User: The target is a YecA family protein from unclassified Gammaproteobacteria.

Target sequence: MDFDKLDELRKSASIDMSLSETHGGVCSQICFQSDHFDEFVPLDNSDDGSTVSVQIATYRKALKKIIERDLNKLKDGDLSFELIIPDETNSIQERAEALSIWCQGFVDGVSFLMTEHDFKIDQDQKKESFEIIEDFTQISTLDSHSISGEVDEELSLMELIEFVRLSVQMIYDEFSSD

Starting binder: DNNILVILLSAMVSRRYKIIKSSKNEKIREHLYESLEFMLEFFGKRSDDDDKDIKALVKKLEKYLKELREAE

Predicted complex (target, then binder):
């Protein structure tokens, strides 16, 4: 399912959390071998059969397919994993904002594990992952309103997106090796 | 005021250099190395003496790629 169709489904379900934030949070759980996806995937409603309940269930099902897809891509290690953010037909400001929000979702997922599940990252044994999480925190502070849309900014954003994409693979690899 | 994307990219270039030197994943190292080369070609051709952030990025890219090539 493409970005636009999934985003329309999210909106019809009245879900406020953006796709990019949700994907960042989901990816943190995948990377750290956790299954606490319900922090980011909307809860099933209590079966009242309303139109909103059906749309939430449909959106939740689509997100679970994405989790399985992305887990398989990261397991394969062929660098096919991609972020869920708006594509290049969208403004640079929209794409930069989505990257910032994606990184915030990832960092929030780490914070959730640390505060609710006593998760700890050993800075000496998991040095790459620790430093990448600091990088994601830095990217999450990006102010998209300061971006003017010049060619140098377009390339810089493309390379930042690429950095984040590869970093997810690296974190997954570091924690999947026990 | 500042070119925030170029400044962030410059910090991430430093991270890429460290990763290329230490990562066990050869595919990631090769991809990151090629990315450094691409960035140097792109930003180096755009040598504008008025843009200090781009000039600093180009100098950093030149330094890191020289060091990586000598380590081979």
């Amino acid at each position: 399912m493409d970005f636009d169709k999934l985003d329309e489904l999210r909106k019809s379900a009245s879900i406020d959390m953006s796709l990019s934030e949700t994907h960042g949070g989901v990816c943190s759980q995948i990377c750290f071998q956790s299954d606490h996806f319900d922090e980011f995937v909307p809860l099933d409603n209590s079966d009242d059969g309303s139109t909103v309940s059906v749309q939430i269930a449909t959106y939740r099902k689509a997100l679970k397919k994405i989790i399985e897809r992305d887990l398989n891509k990261l397991k394969d290690g062929d660098l096919s994993f991609e972020l869920i953010i708006p594509d290049e037909t969208n403004s640079i400001q929209e794409r930069a904002e989505a990257l910032s929000i994606w990184c915030q979702g990832f960092v929030d997922g780490v914070s959730f594990l640390m505060t609710e599940h006593d998760f700890k990252i050993d800075q000496d044994q998991k040095k790459e992952s620790f430093e990448i999480i600091e990088d994601f925190t830095q990217i999450s502070t990006l102010d998209s309103h300061s971006i003017s849309g010049e060619v140098d900014e377009e390339l810089s954003l493309m390379e930042l997106i690429e950095f984040v994409r590869l970093s997810v693979q690296m974190i997954y690899d570091e924690f999947s090796s026990d | 005021d500042n070119n925030i994307l170029v400044i962030l990219l410059s910090a991430m270039v430093s991270r890429r250099y460290k990763i290329i030197k230490s990562s066990k994943n050869e595919k990631i190292r090769e991809h990151l190395y090629e990315s450094l080369e691409f960035m140097l070609e792109f930003f180096g051709k755009r040598s504008d003496d008025d843009d200090k952030d781009i000039k600093a990025l180009v100098k950093k890219l030149e330094k890191y790629l020289k060091e990586l090539r000598e380590a081979e």

Reply: All structures and binding effects discussed here are computed predictions, not experimental measurements.

User: What do the binder replacements Val6Glu, Ser23Arg and Met39Arg do in the first trial?

Reply: They are predicted to destabilize the complex greatly, so the starting design remains the parent, the design on which trials build. The binder's Met39 originally rests against target Glu159, while its Val6 and Ser23 only graze the target. The variant cannot be placed reliably, leaving the cause unclear.

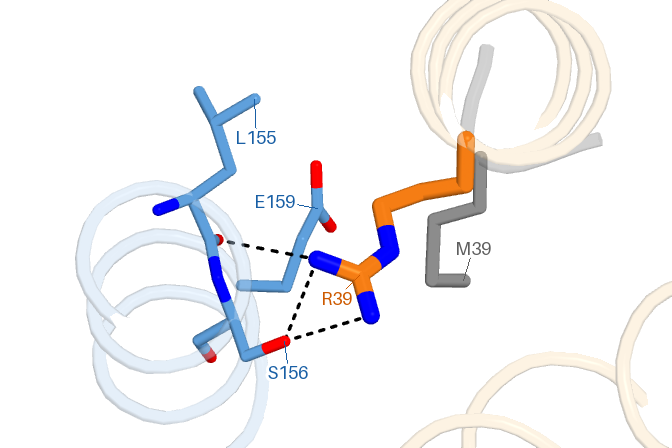
Met39Arg, with the old side chain gray, the new one orange, and target Leu155, Ser156 and Glu159 blue. Here and below, any dashes link polar atoms that lie close in one sampled model; the text counts only contacts that most of the models share.

User: What about Ile4Leu, Ile28Gln and Ile54Met?

Reply: Predicted binding is far weaker. In the parent, Ile28 sits against target Leu79, Gln169 and Met170, Ile54 meets target Asp152, and Ile4 is peripheral. Polar glutamine may suit the largely greasy patch poorly, but no dependable binding arrangement emerges to support this.

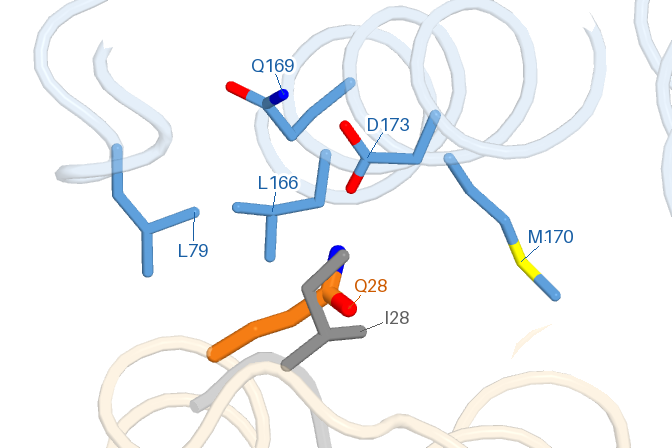
Ile28Gln near target Leu79, Gln169 and Met170.

User: And Leu5Met, Ala11Thr and Phe42Val?

Reply: Predicted affinity is about the same, so the parent stays. Binder Met5 keeps leucine's contacts with target Leu142, Ile147, Glu153 and Leu157 and adds Ser156 and Leu160, suggesting another sizeable hydrophobic residue fits. Binder Thr11 remains marginal, and Val42 keeps target Leu155 but loses Val151.

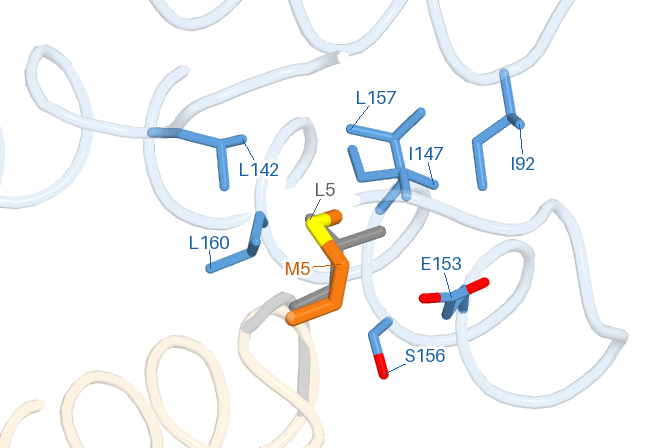
Leu5Met among target Leu142, Ile147, Leu157 and Leu160.

User: How do Asn25Ser, Ile28Lys and Leu32Tyr fare?

Reply: This is a much poorer predicted binder. Binder position 25 loses its hydrogen bond to target Asp173, and Lys28 gives up isoleucine's packing for a salt bridge to that aspartate. Binder Tyr32 adds contact with target Met170. The lost packing may outweigh the gains, though no replacement is isolated.

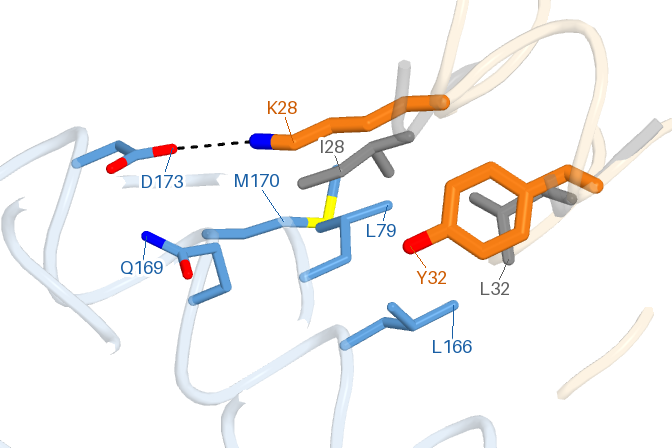
Ile28Lys and Leu32Tyr with target Leu79, Leu166, Met170 and Asp173.

User: What does Leu5Arg do alone?

Reply: It is predicted to diminish binding sharply. Arginine forms a salt bridge with target Asp152 but abandons Leu142, Ile147 and Leu157. An extra charge pair apparently cannot make up for leaving this hydrophobic pocket empty, even on an acidic target.

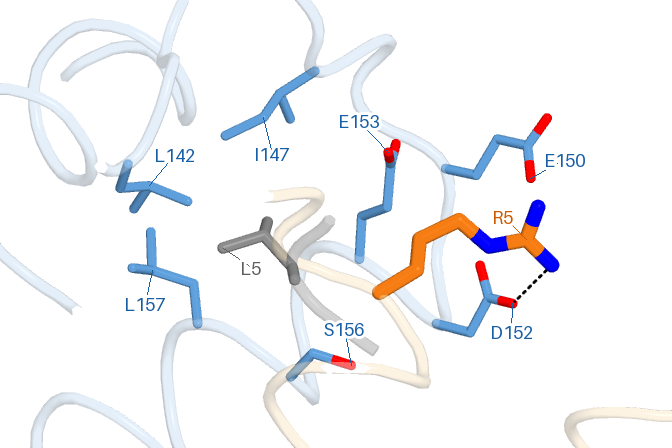
Leu5Arg with target Leu142, Ile147, Asp152 and Leu157.

User: And Leu5Lys with Leu9Ser and Arg46Asn?

Reply: Predicted affinity decreases greatly. Binder Lys5 retains only target Glu153, missing the pocket as arginine does. Serine loses leucine's contacts with target Ser156 and Glu159, and asparagine loses the salt bridge to target Asp152. Each loss could contribute.

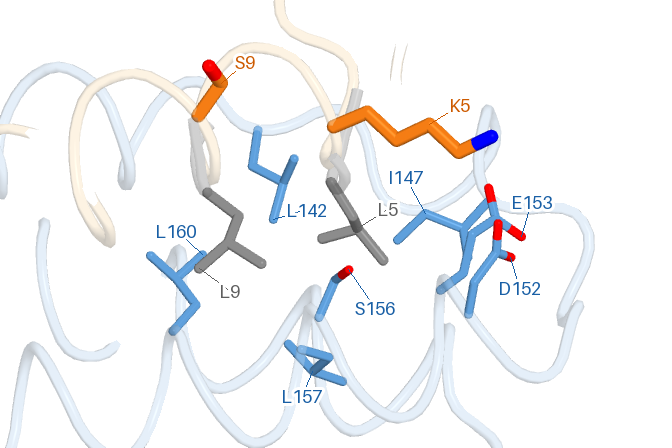
Leu5Lys and Leu9Ser near target Ile147, Glu153 and Ser156.

User: What happens with Arg15Lys?

Reply: Predicted binding is essentially unchanged, and arginine stays. Binder Arg15 lies against target Glu131, Asp135 and Phe163, forming salt bridges with both acids. Lysine keeps only the Asp135 bridge, which suggests that a positive charge there may suffice.

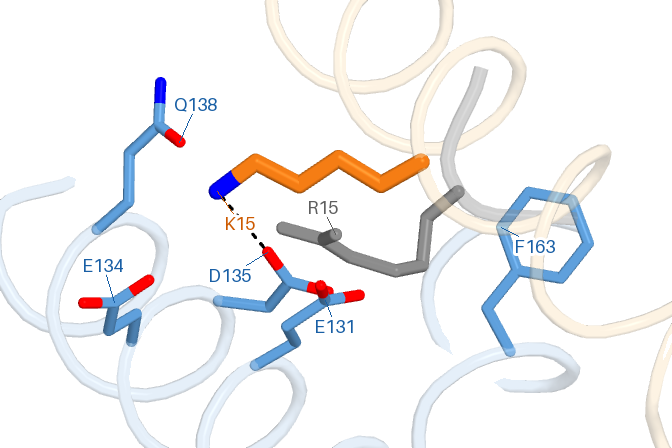
Arg15Lys beside target Glu131, Asp135 and Phe163.

User: And Ser35His?

Reply: It is predicted to stabilize the complex, and this design becomes the parent. Histidine preserves serine's hydrogen bond to target Glu159 while also pressing against Glu159 and Glu162. The larger polar side chain probably fills space beside these acids, outweighing losses elsewhere, including binder Asn25's hydrogen bond to target Asp173.

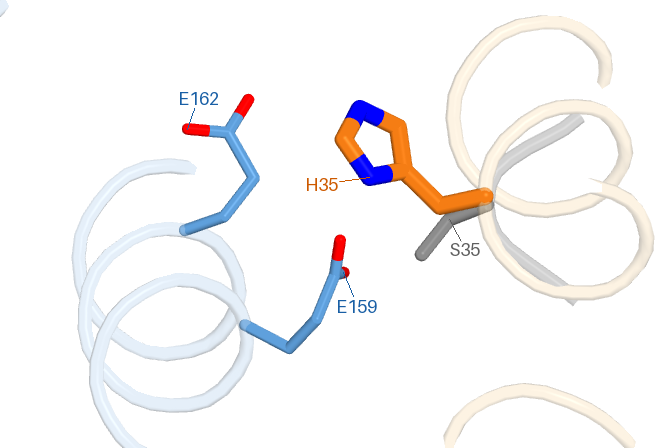
Ser35His beside target Glu159 and Glu162.

User: What about Arg15Asn, Phe38Tyr and Phe42Leu?

Reply: Predicted binding is much weaker than the new parent's. Binder Asn15 hydrogen-bonds to target Asp135 but lacks arginine's salt bridges and packing. Binder position 38 shifts from target Leu155 to Glu159, and position 42 loses target Val151. Since lysine is tolerated at 15, the missing charge is a plausible contributor.

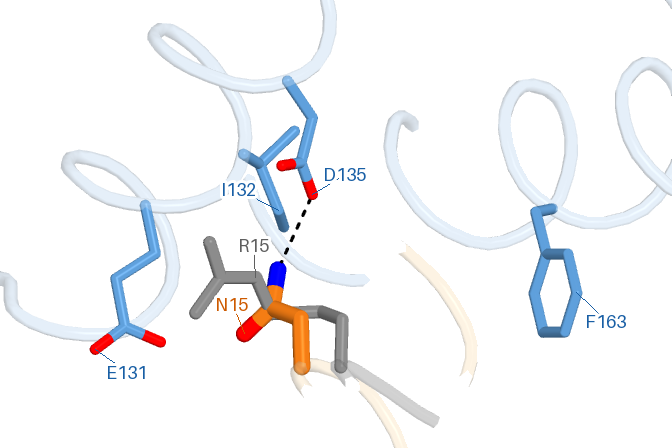
Arg15Asn with target Glu131, Asp135 and Phe163.

User: What does Ala11Met do?

Reply: Predicted affinity holds steady, so alanine remains. Methionine settles against target Gln138, which alanine only brushes, but covering this polar side chain seems to add little.

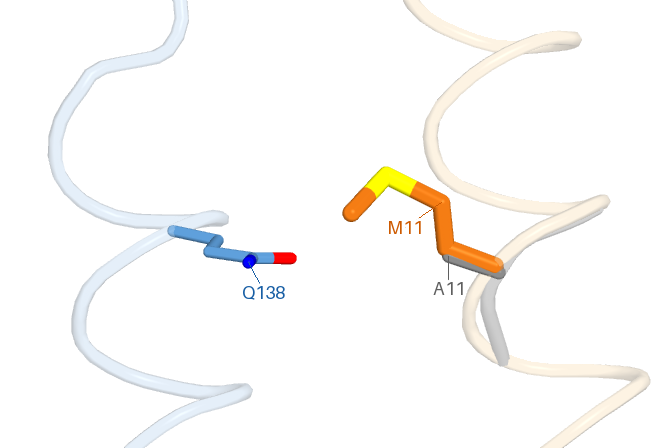
Ala11Met beside target Gln138.

User: How about Leu5Val, Phe42Tyr and Ile54Glu?

Reply: Together they make a poorer predicted binder. The shorter binder Val5 still reaches target Ile147 and Leu157 but loses Leu142 and Glu153. Binder Tyr42 loses target Val151, and Glu54 puts a negative charge beside target Asp152. An underfilled pocket and charge repulsion may both matter.

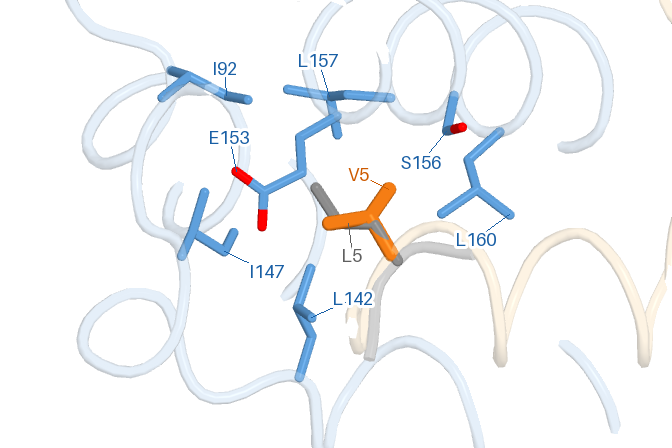
Leu5Val among target Leu142, Ile147 and Leu157.

User: And His31Tyr?

Reply: Predicted binding is about equal, and histidine stays. Either ring hydrogen-bonds to target Glu162 and leans on Leu166, so they appear to do the same job.

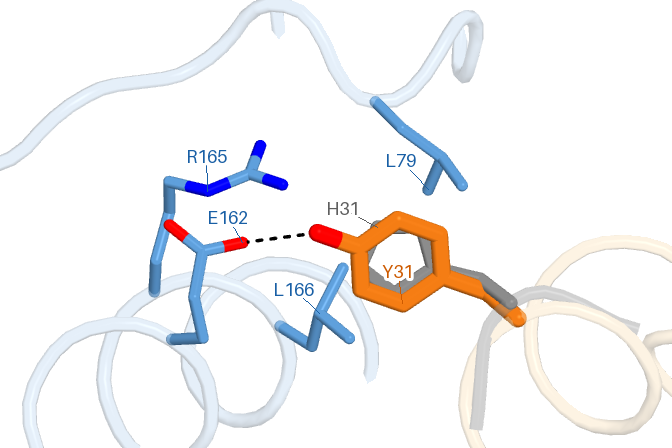
His31Tyr near target Glu162 and Leu166.

User: What comes of Met12Ala, Arg16Met and Lys55Val?

Reply: They are predicted to boost binding, and all pass into the new parent. Binder Ala12 and Met16 both keep contact with target Phe163. However, alanine loses target Asp135 and Leu160, and methionine loses the salt bridge and backbone hydrogen bond to target Glu159. Binder position 55 has no lasting target contact before or after.

Elsewhere, binder Leu8 gains target Ile139, binder Arg15 gains target Ile132, and binder Asn25 regains its hydrogen bond. Less bulk may let the first helix sit more snugly, but no single replacement can be credited.

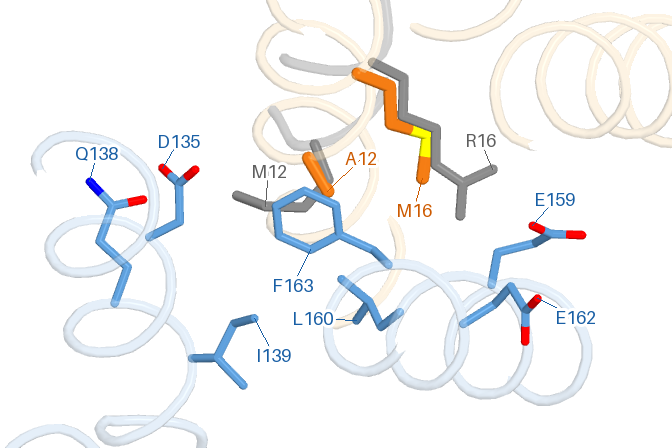
Met12Ala and Arg16Met with target Asp135, Glu159, Leu160 and Phe163.

User: And Arg15Tyr, Leu32Tyr and Arg46Met?

Reply: Predicted affinity decreases. Binder Tyr15 keeps most of arginine's packing without its salt bridges, and binder Met46 touches target Asp152 without pairing charges. Binder Tyr32 gains target Phe163 and a hydrogen bond to Ser167, which perhaps cannot offset the lost attraction.

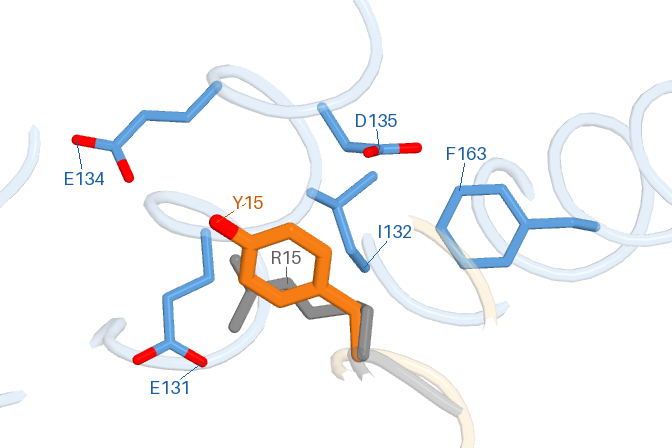
Arg15Tyr near target Glu131, Ile132, Asp135 and Phe163.

User: What does Phe42Val do by itself?

Reply: Predicted binding hardly changes, so phenylalanine stays. Valine keeps target Leu155 and loses Val151, while binder Phe38 slips off Leu155. A large ring seems unnecessary at position 42.

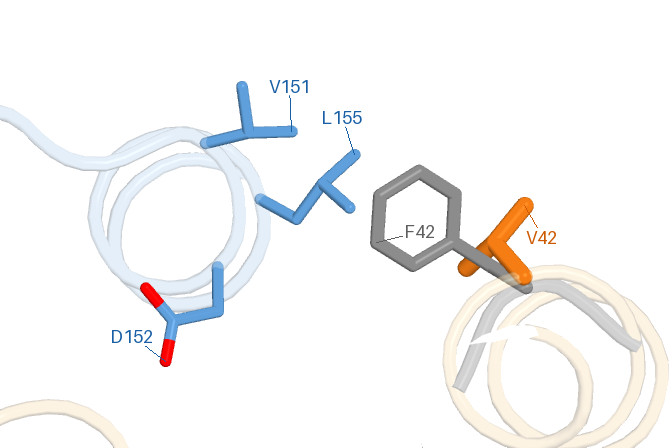
Phe42Val beside target Val151 and Leu155.

User: How does Ala11Met fare on this parent?

Reply: It is a comparable predicted binder and is not kept. Alanine makes no consistent contact here, whereas methionine reaches target Asp135, Gln138 and Ile139. The contacts do not explain why this brings no benefit.

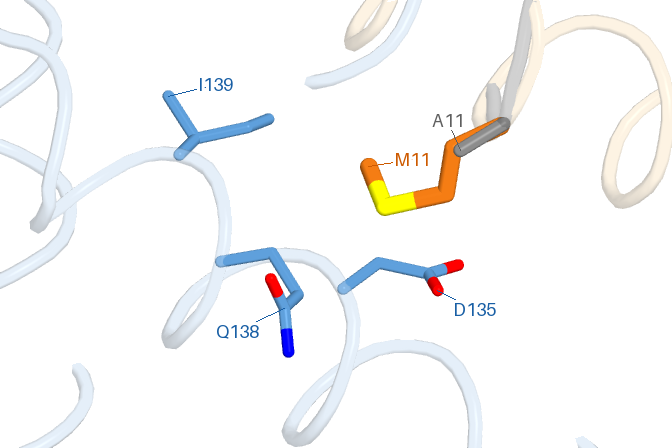
Ala11Met with target Asp135, Gln138 and Ile139.

User: And Leu32Phe?

Reply: Predicted affinity is roughly level, and leucine remains. Phenylalanine keeps target Leu166 and adds Phe163, but binder His31 loses its hydrogen bond to target Glu162 and its contact with Leu166. The gain and losses may cancel.

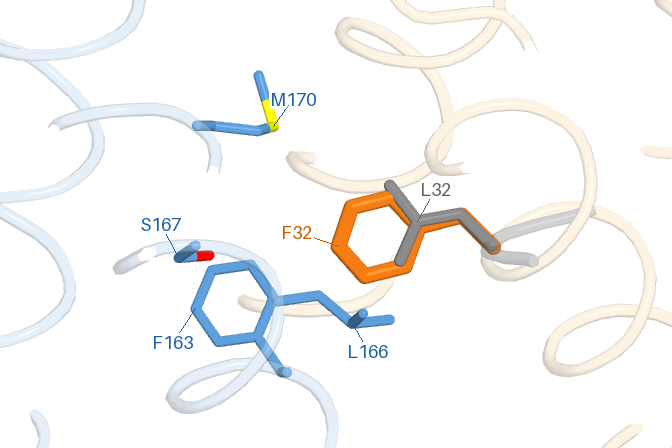
Leu32Phe near target Phe163 and Leu166.

User: Which design is best overall?

Reply: The one carrying Met12Ala, Arg16Met, Ser35His and Lys55Val. Its predicted binding is far stronger than the starting design's, and its interface is modelled with confidence.

Final binder: DNNILVILLSAAVSRMYKIIKSSKNEKIREHLYEHLEFMLEFFGKRSDDDDKDIVALVKKLEKYLKELREAE

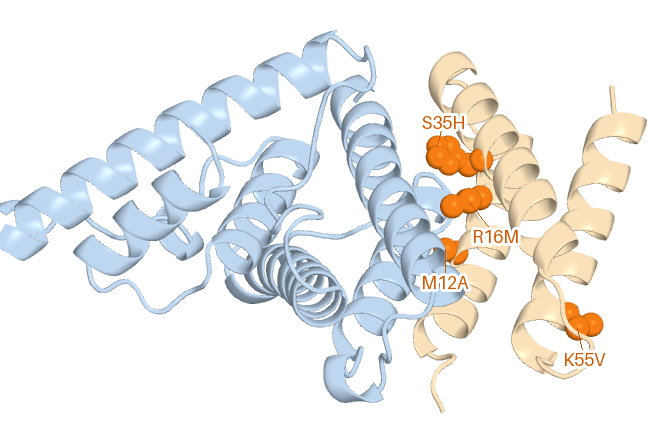
The final complex, with the target pale blue, the binder pale orange and side chains that differ from the start as orange spheres.

User: What does this target want from a binder?

Reply: The predictions favor hydrophobic anchors bordered by partners for the target's acids. The clearest anchor is binder position 5, where leucine, or probably methionine, fills the pocket of target Leu142, Ile147 and Leu157. Binder position 15 seems to need a positive charge near target Asp135, and position 35 favors histidine over serine beside target Glu159 and Glu162.

Evidence from combined replacements also favors binder Ile28 against target Met170, binder Ala12 and Met16 against target Phe163, and binder Arg46 paired with target Asp152. Binder positions 11, 31, 32 and 42 tolerate some variation without predicted gain.

The predictions argue against charge at position 5 and, less certainly, against a polar residue at 28, a neutral one at 15 or 46, and an acid at 54 beside target Asp152.